The target is a protein known as Repressor.

Target sequence: MFPNAERYNHSTEYANKLVDRIGQTPAWIALRIGVTEKRMRYILAGSRTIKGDTTEILMSYAEQFCLESLAAEAKAAKDRARSKAATPASDV

Starting minibinder sequence: MRIGIEMVRRALRDARRVVRRLLASGEGSEQLRLIGESLRRDRRALRSRIRYYERRRRRGEISEEEEERYRRELEELLRIHEEILAELA

Predicted complex (target, then binder):
Amino acid sequence: MFPNAERYNHSTEYANKLVDRIGQTPAWIALRIGVTEKRMRYILAGSRTIKGDTTEILMSYAEQFCLESLAAEAKAAKDRARSKAATPASDV
Amino acid sequence: MRIGIEMVRRALRDARRVVRRLLASGEGSEQLRLIGESLRRDRRALRSRIRYYERRRRRGEISEEEEERYRRELEELLRIHEEILAELA
């Protein structure tokens, strides 16, 4: 575990990992974290190209926090669903 | 939009806590630099967003009351960015 101070990891790989954990479309996620879908897609691509110029695009600290929050919510929902499926009316 | 604002508030509260911890420990100078760069970029984006809503009001796309609500929230976030950046200076 890294300290909270060491947790800002704006890598494209990590951003994609978080989105995979969320399990929702870039459009869905963008709406919830307050960015445009276009920016969300750029974050996942790691760059954008305009008129032949390629600029590296990295998620901000706030964006990372929001993606982590959504991923945690997705995990909690999955855990709730699995728990419910594992013990559906087990006293029947 | 409202959901995004609340998540960003929480993110900034966490950022302030992290920045203060790093400063107190004397560790993580690279992390402090990266966080600072991120906050400066977000500050610029917030200023642009405030101007965007002002333009929408002028075009009649949102009411003066709607613009004021958005502006107040965004200015609060902007102030928090400024406070954290001041701690990093």

All structures and outcomes here are computed predictions, judged at the binding interface, and none has been measured.

## D14I, L22F and D42Y

Do D14I, L22F and D42Y reduce the binder's affinity for the target? Yes, the predicted drop is large. In the starting design, D14 on helix 1 hydrogen-bonds to target Y61, D42 on helix 2 hydrogen-bonds to target S60, and L22 only grazes the target. The variant has no reliable bound structure, perhaps because it removes both aspartates.

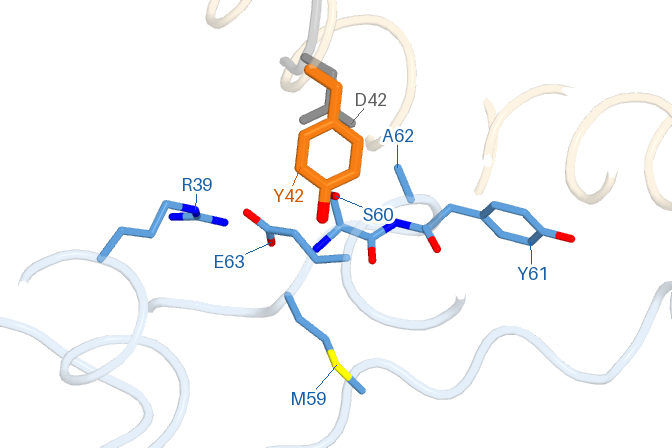
D42Y overlaid on the parent pose near target S60, Y61 and E63, with the old side chain gray, the new one orange and target residues blue. Each close-up shows one of several predicted models, with close polar atoms joined by dashes; the text counts only contacts that most of the models share.

## I3R, A11H and A15P

Is a variant with I3R, A11H and A15P an improvement over the parent sequence? No, it is predicted to be a big step backward. The binder's I3 rests on target R32, A11 on target A62 and F65, and A15 on target Y61. No dependable pose remains. Histidine may crowd a space suited to alanine, and proline tends to break helices.

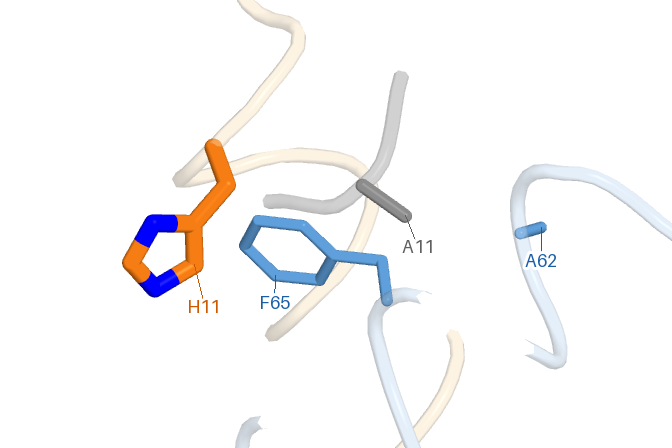
A11H overlaid on the parent pose beside target A62 and F65.

## D14Y, R17Y and L34A

How would the binder fare with D14Y, R17Y and L34A? Far worse, according to the prediction. Its R17 has no lasting target contact, but D14 bonds to target Y61 and L34 lies against target Y8 and H10. Disturbing both helices together may be why the variant finds no clear way to dock.

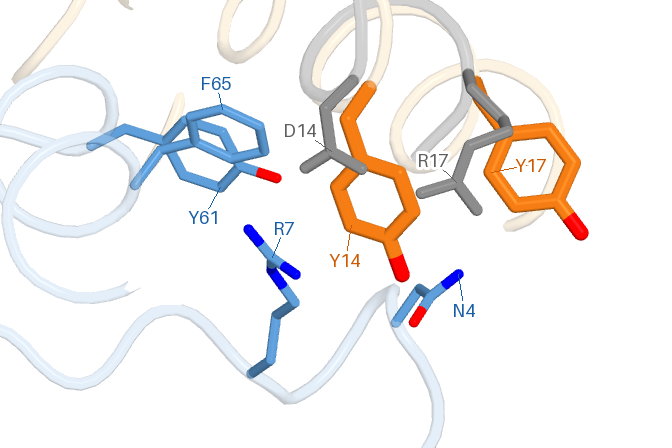
D14Y and R17Y overlaid on the parent pose near target R7, Y61 and F65.

## G4K, M7L and Q31E

Do G4K, M7L and Q31E weaken binding? No, they raise the predicted affinity. On helix 1, G4 hardly reaches the target, whereas K4 lies against target R32. L7 keeps methionine's contacts with target C66 and L70 but drops S69. On helix 2, E31 trades contacts with target A5, E6 and Y8 for one with R7.

The binder's R41 and D42 also end up near like charges, target R39 and E63 respectively. Added packing at position 4 may outweigh that, though no replacement is tested alone. All three enter the parent sequence.

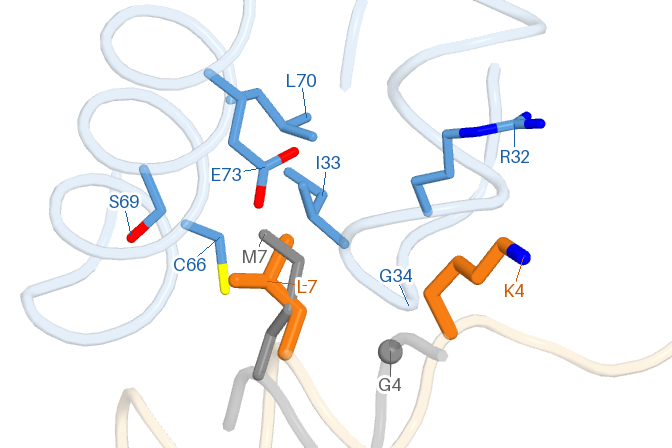
M7L and G4K beside target R32, C66 and L70.

## L34A, D42E and R49L

Does combining L34A, D42E and R49L improve on the parent sequence? No, predicted binding falls steeply, with no credible pose. These helix 2 residues hold three separate spots: L34 touches target Y8, D42 bonds to target S60, and R49 bonds to the backbone of target G34. Leucine's side chain cannot make that last bond, and glutamate keeps the charge near target E63 while possibly overshooting S60.

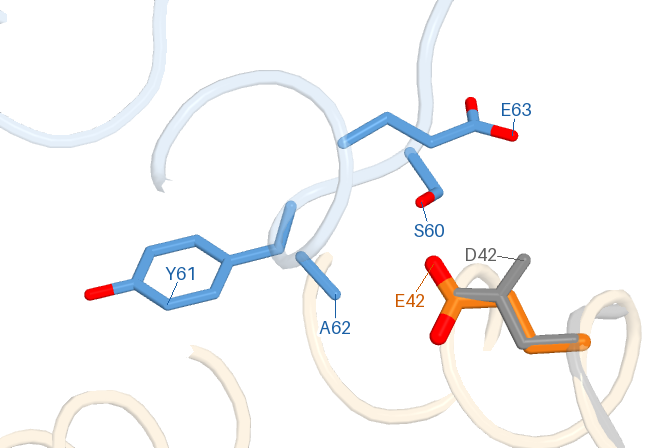
D42E overlaid on the parent pose near target S60 and E63.

## R41Q

What if the binder carries R41Q alone? It is expected to bind less well. R41 sits near target R39, so removing its positive charge might seem helpful, but Q41 makes no lasting contact with the target. Arginine's reach may be worth more than the repulsion costs, although the contacts do not settle this.

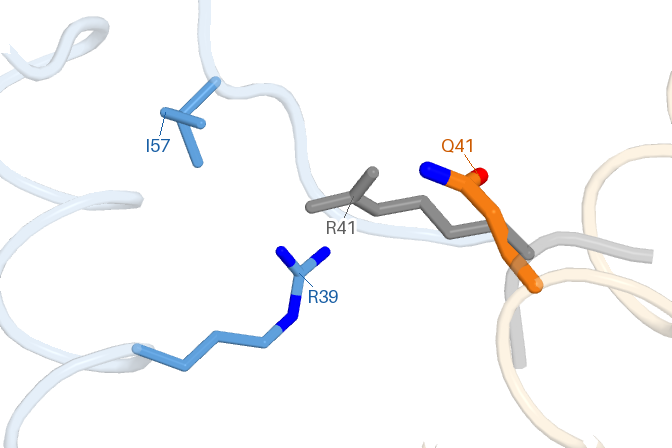
R41Q near target R39 and I57.

## L7Q, V8D and D42K

Do L7Q, V8D and D42K lower affinity? Yes, sharply in the prediction, and no trustworthy pose emerges. The binder's L7 sits on target C66 and L70, and V8 brushes target I33 and C66, so polar replacements probably suit this greasy patch poorly. Lysine at 42 could in principle attract target E63, but it displaces the aspartate that bonds to S60.

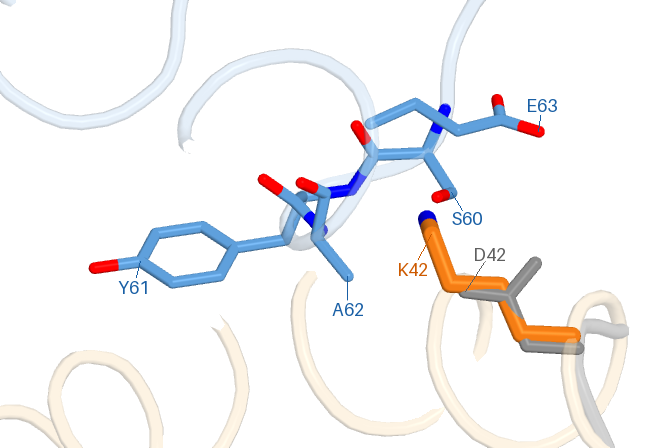
D42K overlaid on the parent pose near target S60 and E63.

## I3E, S38F and R49M

Is the I3E, S38F and R49M variant a step forward? No, it is modelled as much weaker, without a convincing bound structure. The binder's I3 is now peripheral, but S38 nestles against target Y8 and S60 and bonds to the Y61 backbone. Phenylalanine may not fit there, and methionine cannot replace R49's bond to target G34.

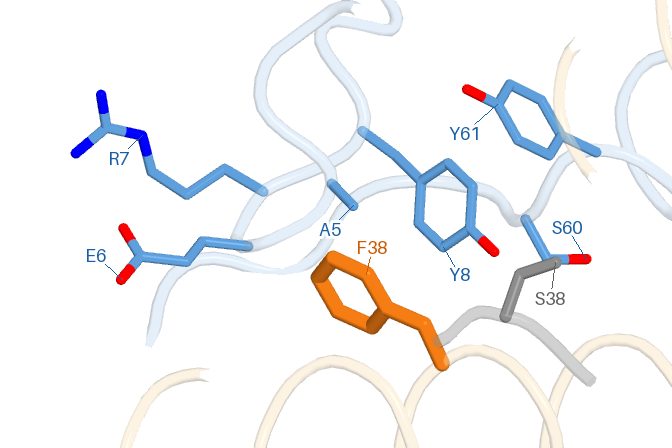
S38F beside target Y8, S60 and Y61.

## K4W, D14H and S38G

How would K4W, D14H and S38G compare with the parent sequence? They are predicted to bind better. Where K4 touches only target R32, W4 spreads across R32, I33 and G34. H14 exchanges the hydrogen bond to target Y61 for packing against it, and still touches F65. G38 gives up serine's contacts and merely skims target S60, while the binder's V18 gains a contact with target E6.

Broader packing by the two rings plausibly pays for the lost hydrogen bonds, though the credit cannot be divided. All three are carried forward.

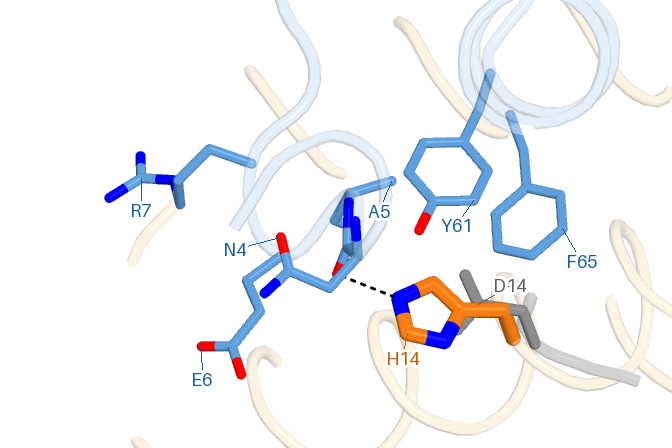
D14H beside target Y61 and F65.

## L7N, L34P and I35L

Do L7N, L34P and I35L cost the binder affinity? Yes, predicted binding weakens. N7 still touches target C66, adds I33, and bonds to the backbone of R32 and I33. P34 largely lets go of target Y8, and L35 moves from Y8 to Y61.

The whole binder shifts. Its R21 gains a salt bridge to target E6, but W4 loses target R32 and I33, and H14 loses Y61. The new polar contacts apparently do not repay the lost packing.

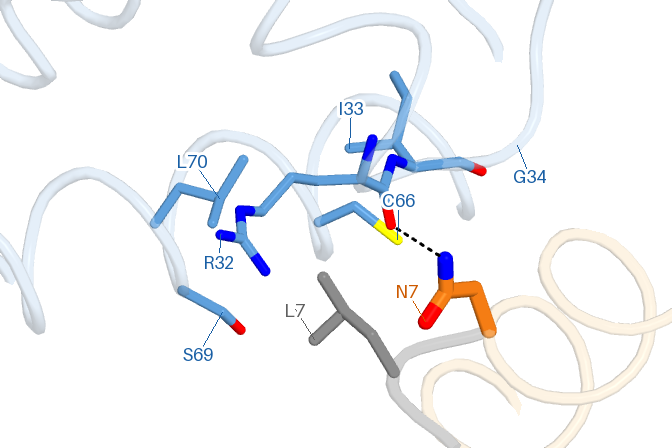
L7N near target R32, I33 and C66.

## L7I, R41H and H81V

Are L7I, R41H and H81V an improvement? No, they are a large predicted setback. I7 keeps target C66 and adds F65, and position 81 on helix 3 stays out of the interface. In this parent, R41 rests on target R39 and forms a salt bridge with E63, whereas H41 touches only S60.

The binder's D42 gains contacts with target A62, but H14 and V18 lose target Y61, and E31 loses a bond it makes in the parent to the target's Y8 backbone. These scattered losses may explain the drop.

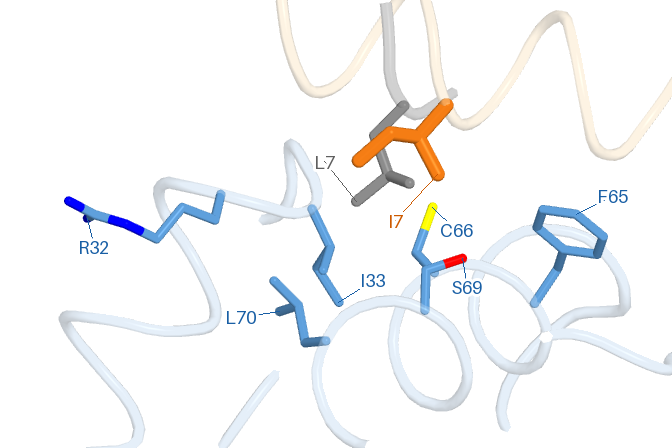
L7I beside target F65 and C66.

## V18L

How would the binder do with just V18L? Its predicted binding improves. V18 on helix 1 touches target E6 and Y61, while L18 touches only Y61, so the contacts alone do not explain the gain. Leucine may fit the ring better, and it generally favors helices more than valine does. L18 joins the parent sequence.

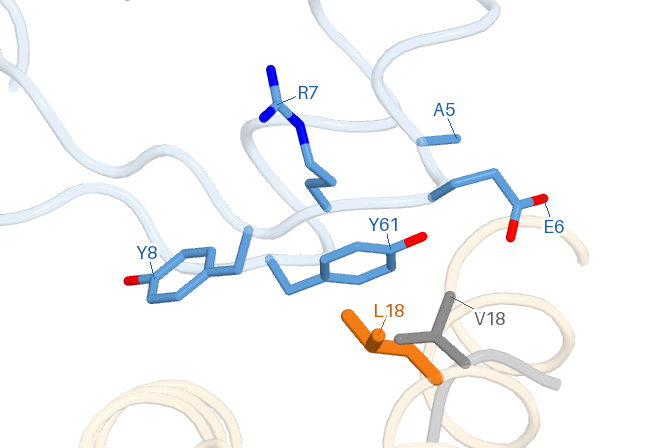
V18L near target E6 and Y61.

## V8S, R41E and R49E

Do V8S, R41E and R49E reduce affinity? Yes, the predicted loss is severe, and no pose is reliable. Glutamate at 41 looks like a partner for target R39, but any benefit is invisible here. The variant also puts a polar serine near target I33 and C66 and removes the arginine that bonds to the target's G34 backbone.

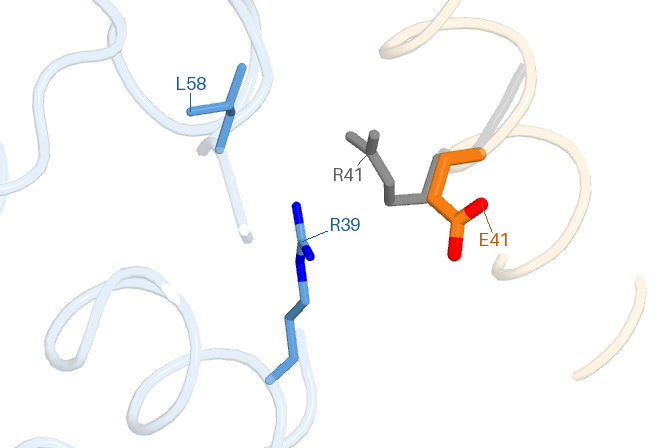
R41E overlaid on the parent pose near target R39 and L58.

## L7K, L18Y and R41M

Does a variant with L7K, L18Y and R41M beat the parent sequence? No, it falls far behind in the prediction, with no well-defined docking. The original side chains rest on target C66, Y61 and R39, respectively. Lysine brings charge to a nonpolar contact, and tyrosine may be too bulky where leucine fits.

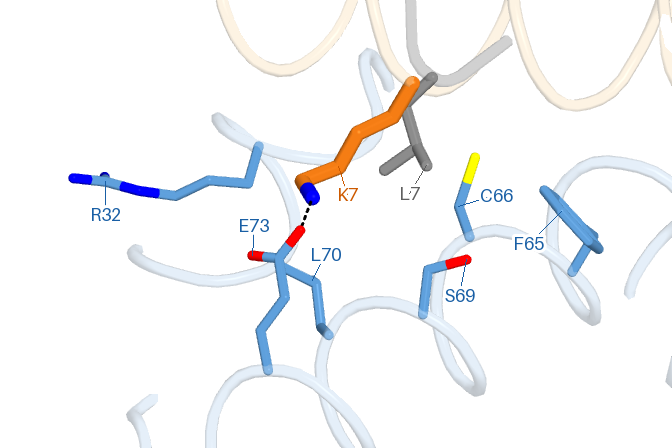
L7K near target F65, C66 and L70.

## W4F, I35F and R49T

What happens if the binder takes W4F, I35F and R49T? It is expected to fare far worse. F4 touches the same target residues as tryptophan, and F35 keeps target Y8 while adding Y61. T49, however, loses the bond to target G34. The binder's L7 also leaves target C66, and E31 and L34 lose contacts with target Y8. The larger side chain at 35 may be pushing its neighbors away.

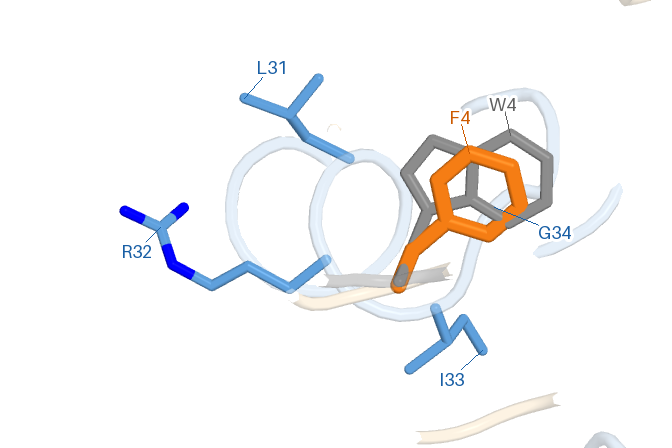
W4F beside target R32, I33 and G34.

## R10A, E31W and R41L

Do R10A, E31W and R41L weaken binding? Yes, greatly, according to the prediction. The binder's R10 lies on target F65 and bonds to S69, E31 bonds to the target's Y8 backbone, and R41 rests on target R39. Stripping three long polar side chains at once may be why no dependable pose is found.

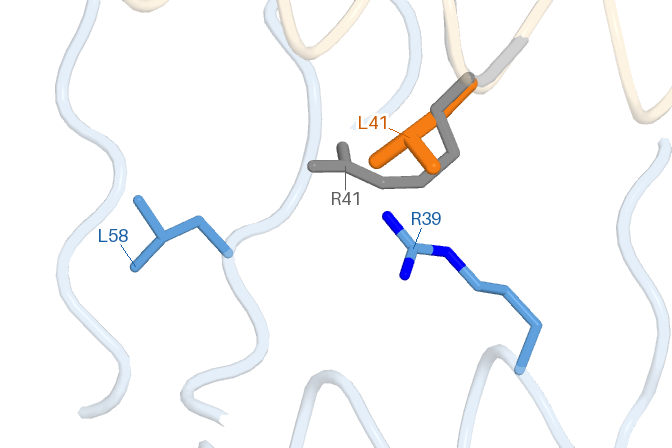
R41L overlaid on the parent pose near target R39 and L58.

## L7Y, E31W and L34D

Is the L7Y, E31W and L34D variant better than the parent sequence? No, it is predicted to be far weaker, and its placement is uncertain. Tyrosine may crowd L7's spot on target C66. Tryptophan removes the glutamate that bonds to target Y8, and aspartate puts a charge where L34 covers target Y8 and H10.

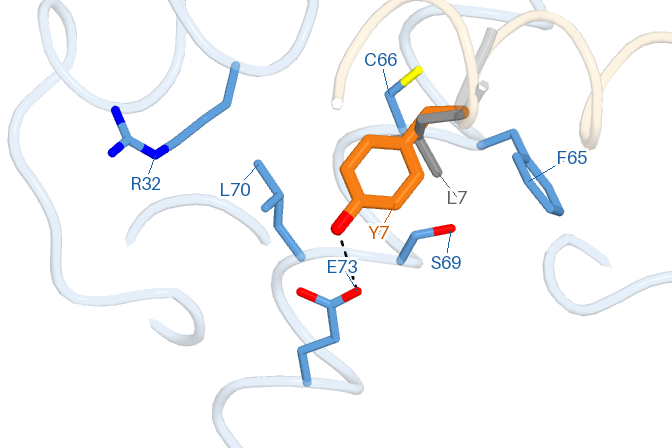
L7Y near target F65, C66 and L70.

## What this target wants

The best design is the V18L variant. It differs from the start by G4W, M7L, D14H, V18L, Q31E and S38G, and is predicted to bind far better, with a confidently modelled interface.

Final sequence: MRIWIELVRRALRHARRLVRRLLASGEGSEELRLIGEGLRRDRRALRSRIRYYERRRRRGEISEEEEERYRRELEELLRIHEEILAELA

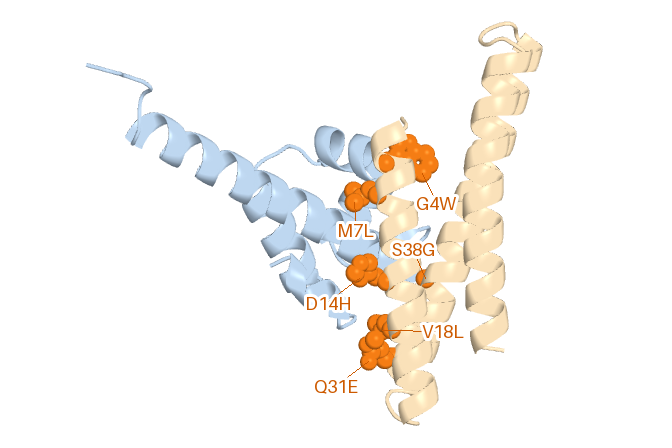
The final complex, with the target pale blue, the binder pale orange and side chains that differ from the start as orange spheres.

On helix 1, the predictions favor close packing: a broad ring at 4 over target R32 to G34, leucine at 7 on target C66, and histidine at 14 and leucine at 18 against target Y61. Small alanines at 11 and 15 sit against target A62, F65 and Y61, while R10 reaches target F65 and S69.

On helix 2, they favor aliphatic L34 and I35 on target Y8, a small residue at 38, and hydrogen bonds from E31, D42 and R49 to target Y8, S60 and G34, respectively. Arginine is preferred at 41 despite the nearby target R39.

The predictions argue against proline in the binding helices, polar or aromatic residues at 7, extra bulk at 35 or 38, and replacing L34, R41, D42 or R49. Only R41Q and V18L are tested singly, so the other preferences are inferred from combined replacements and modelled contacts.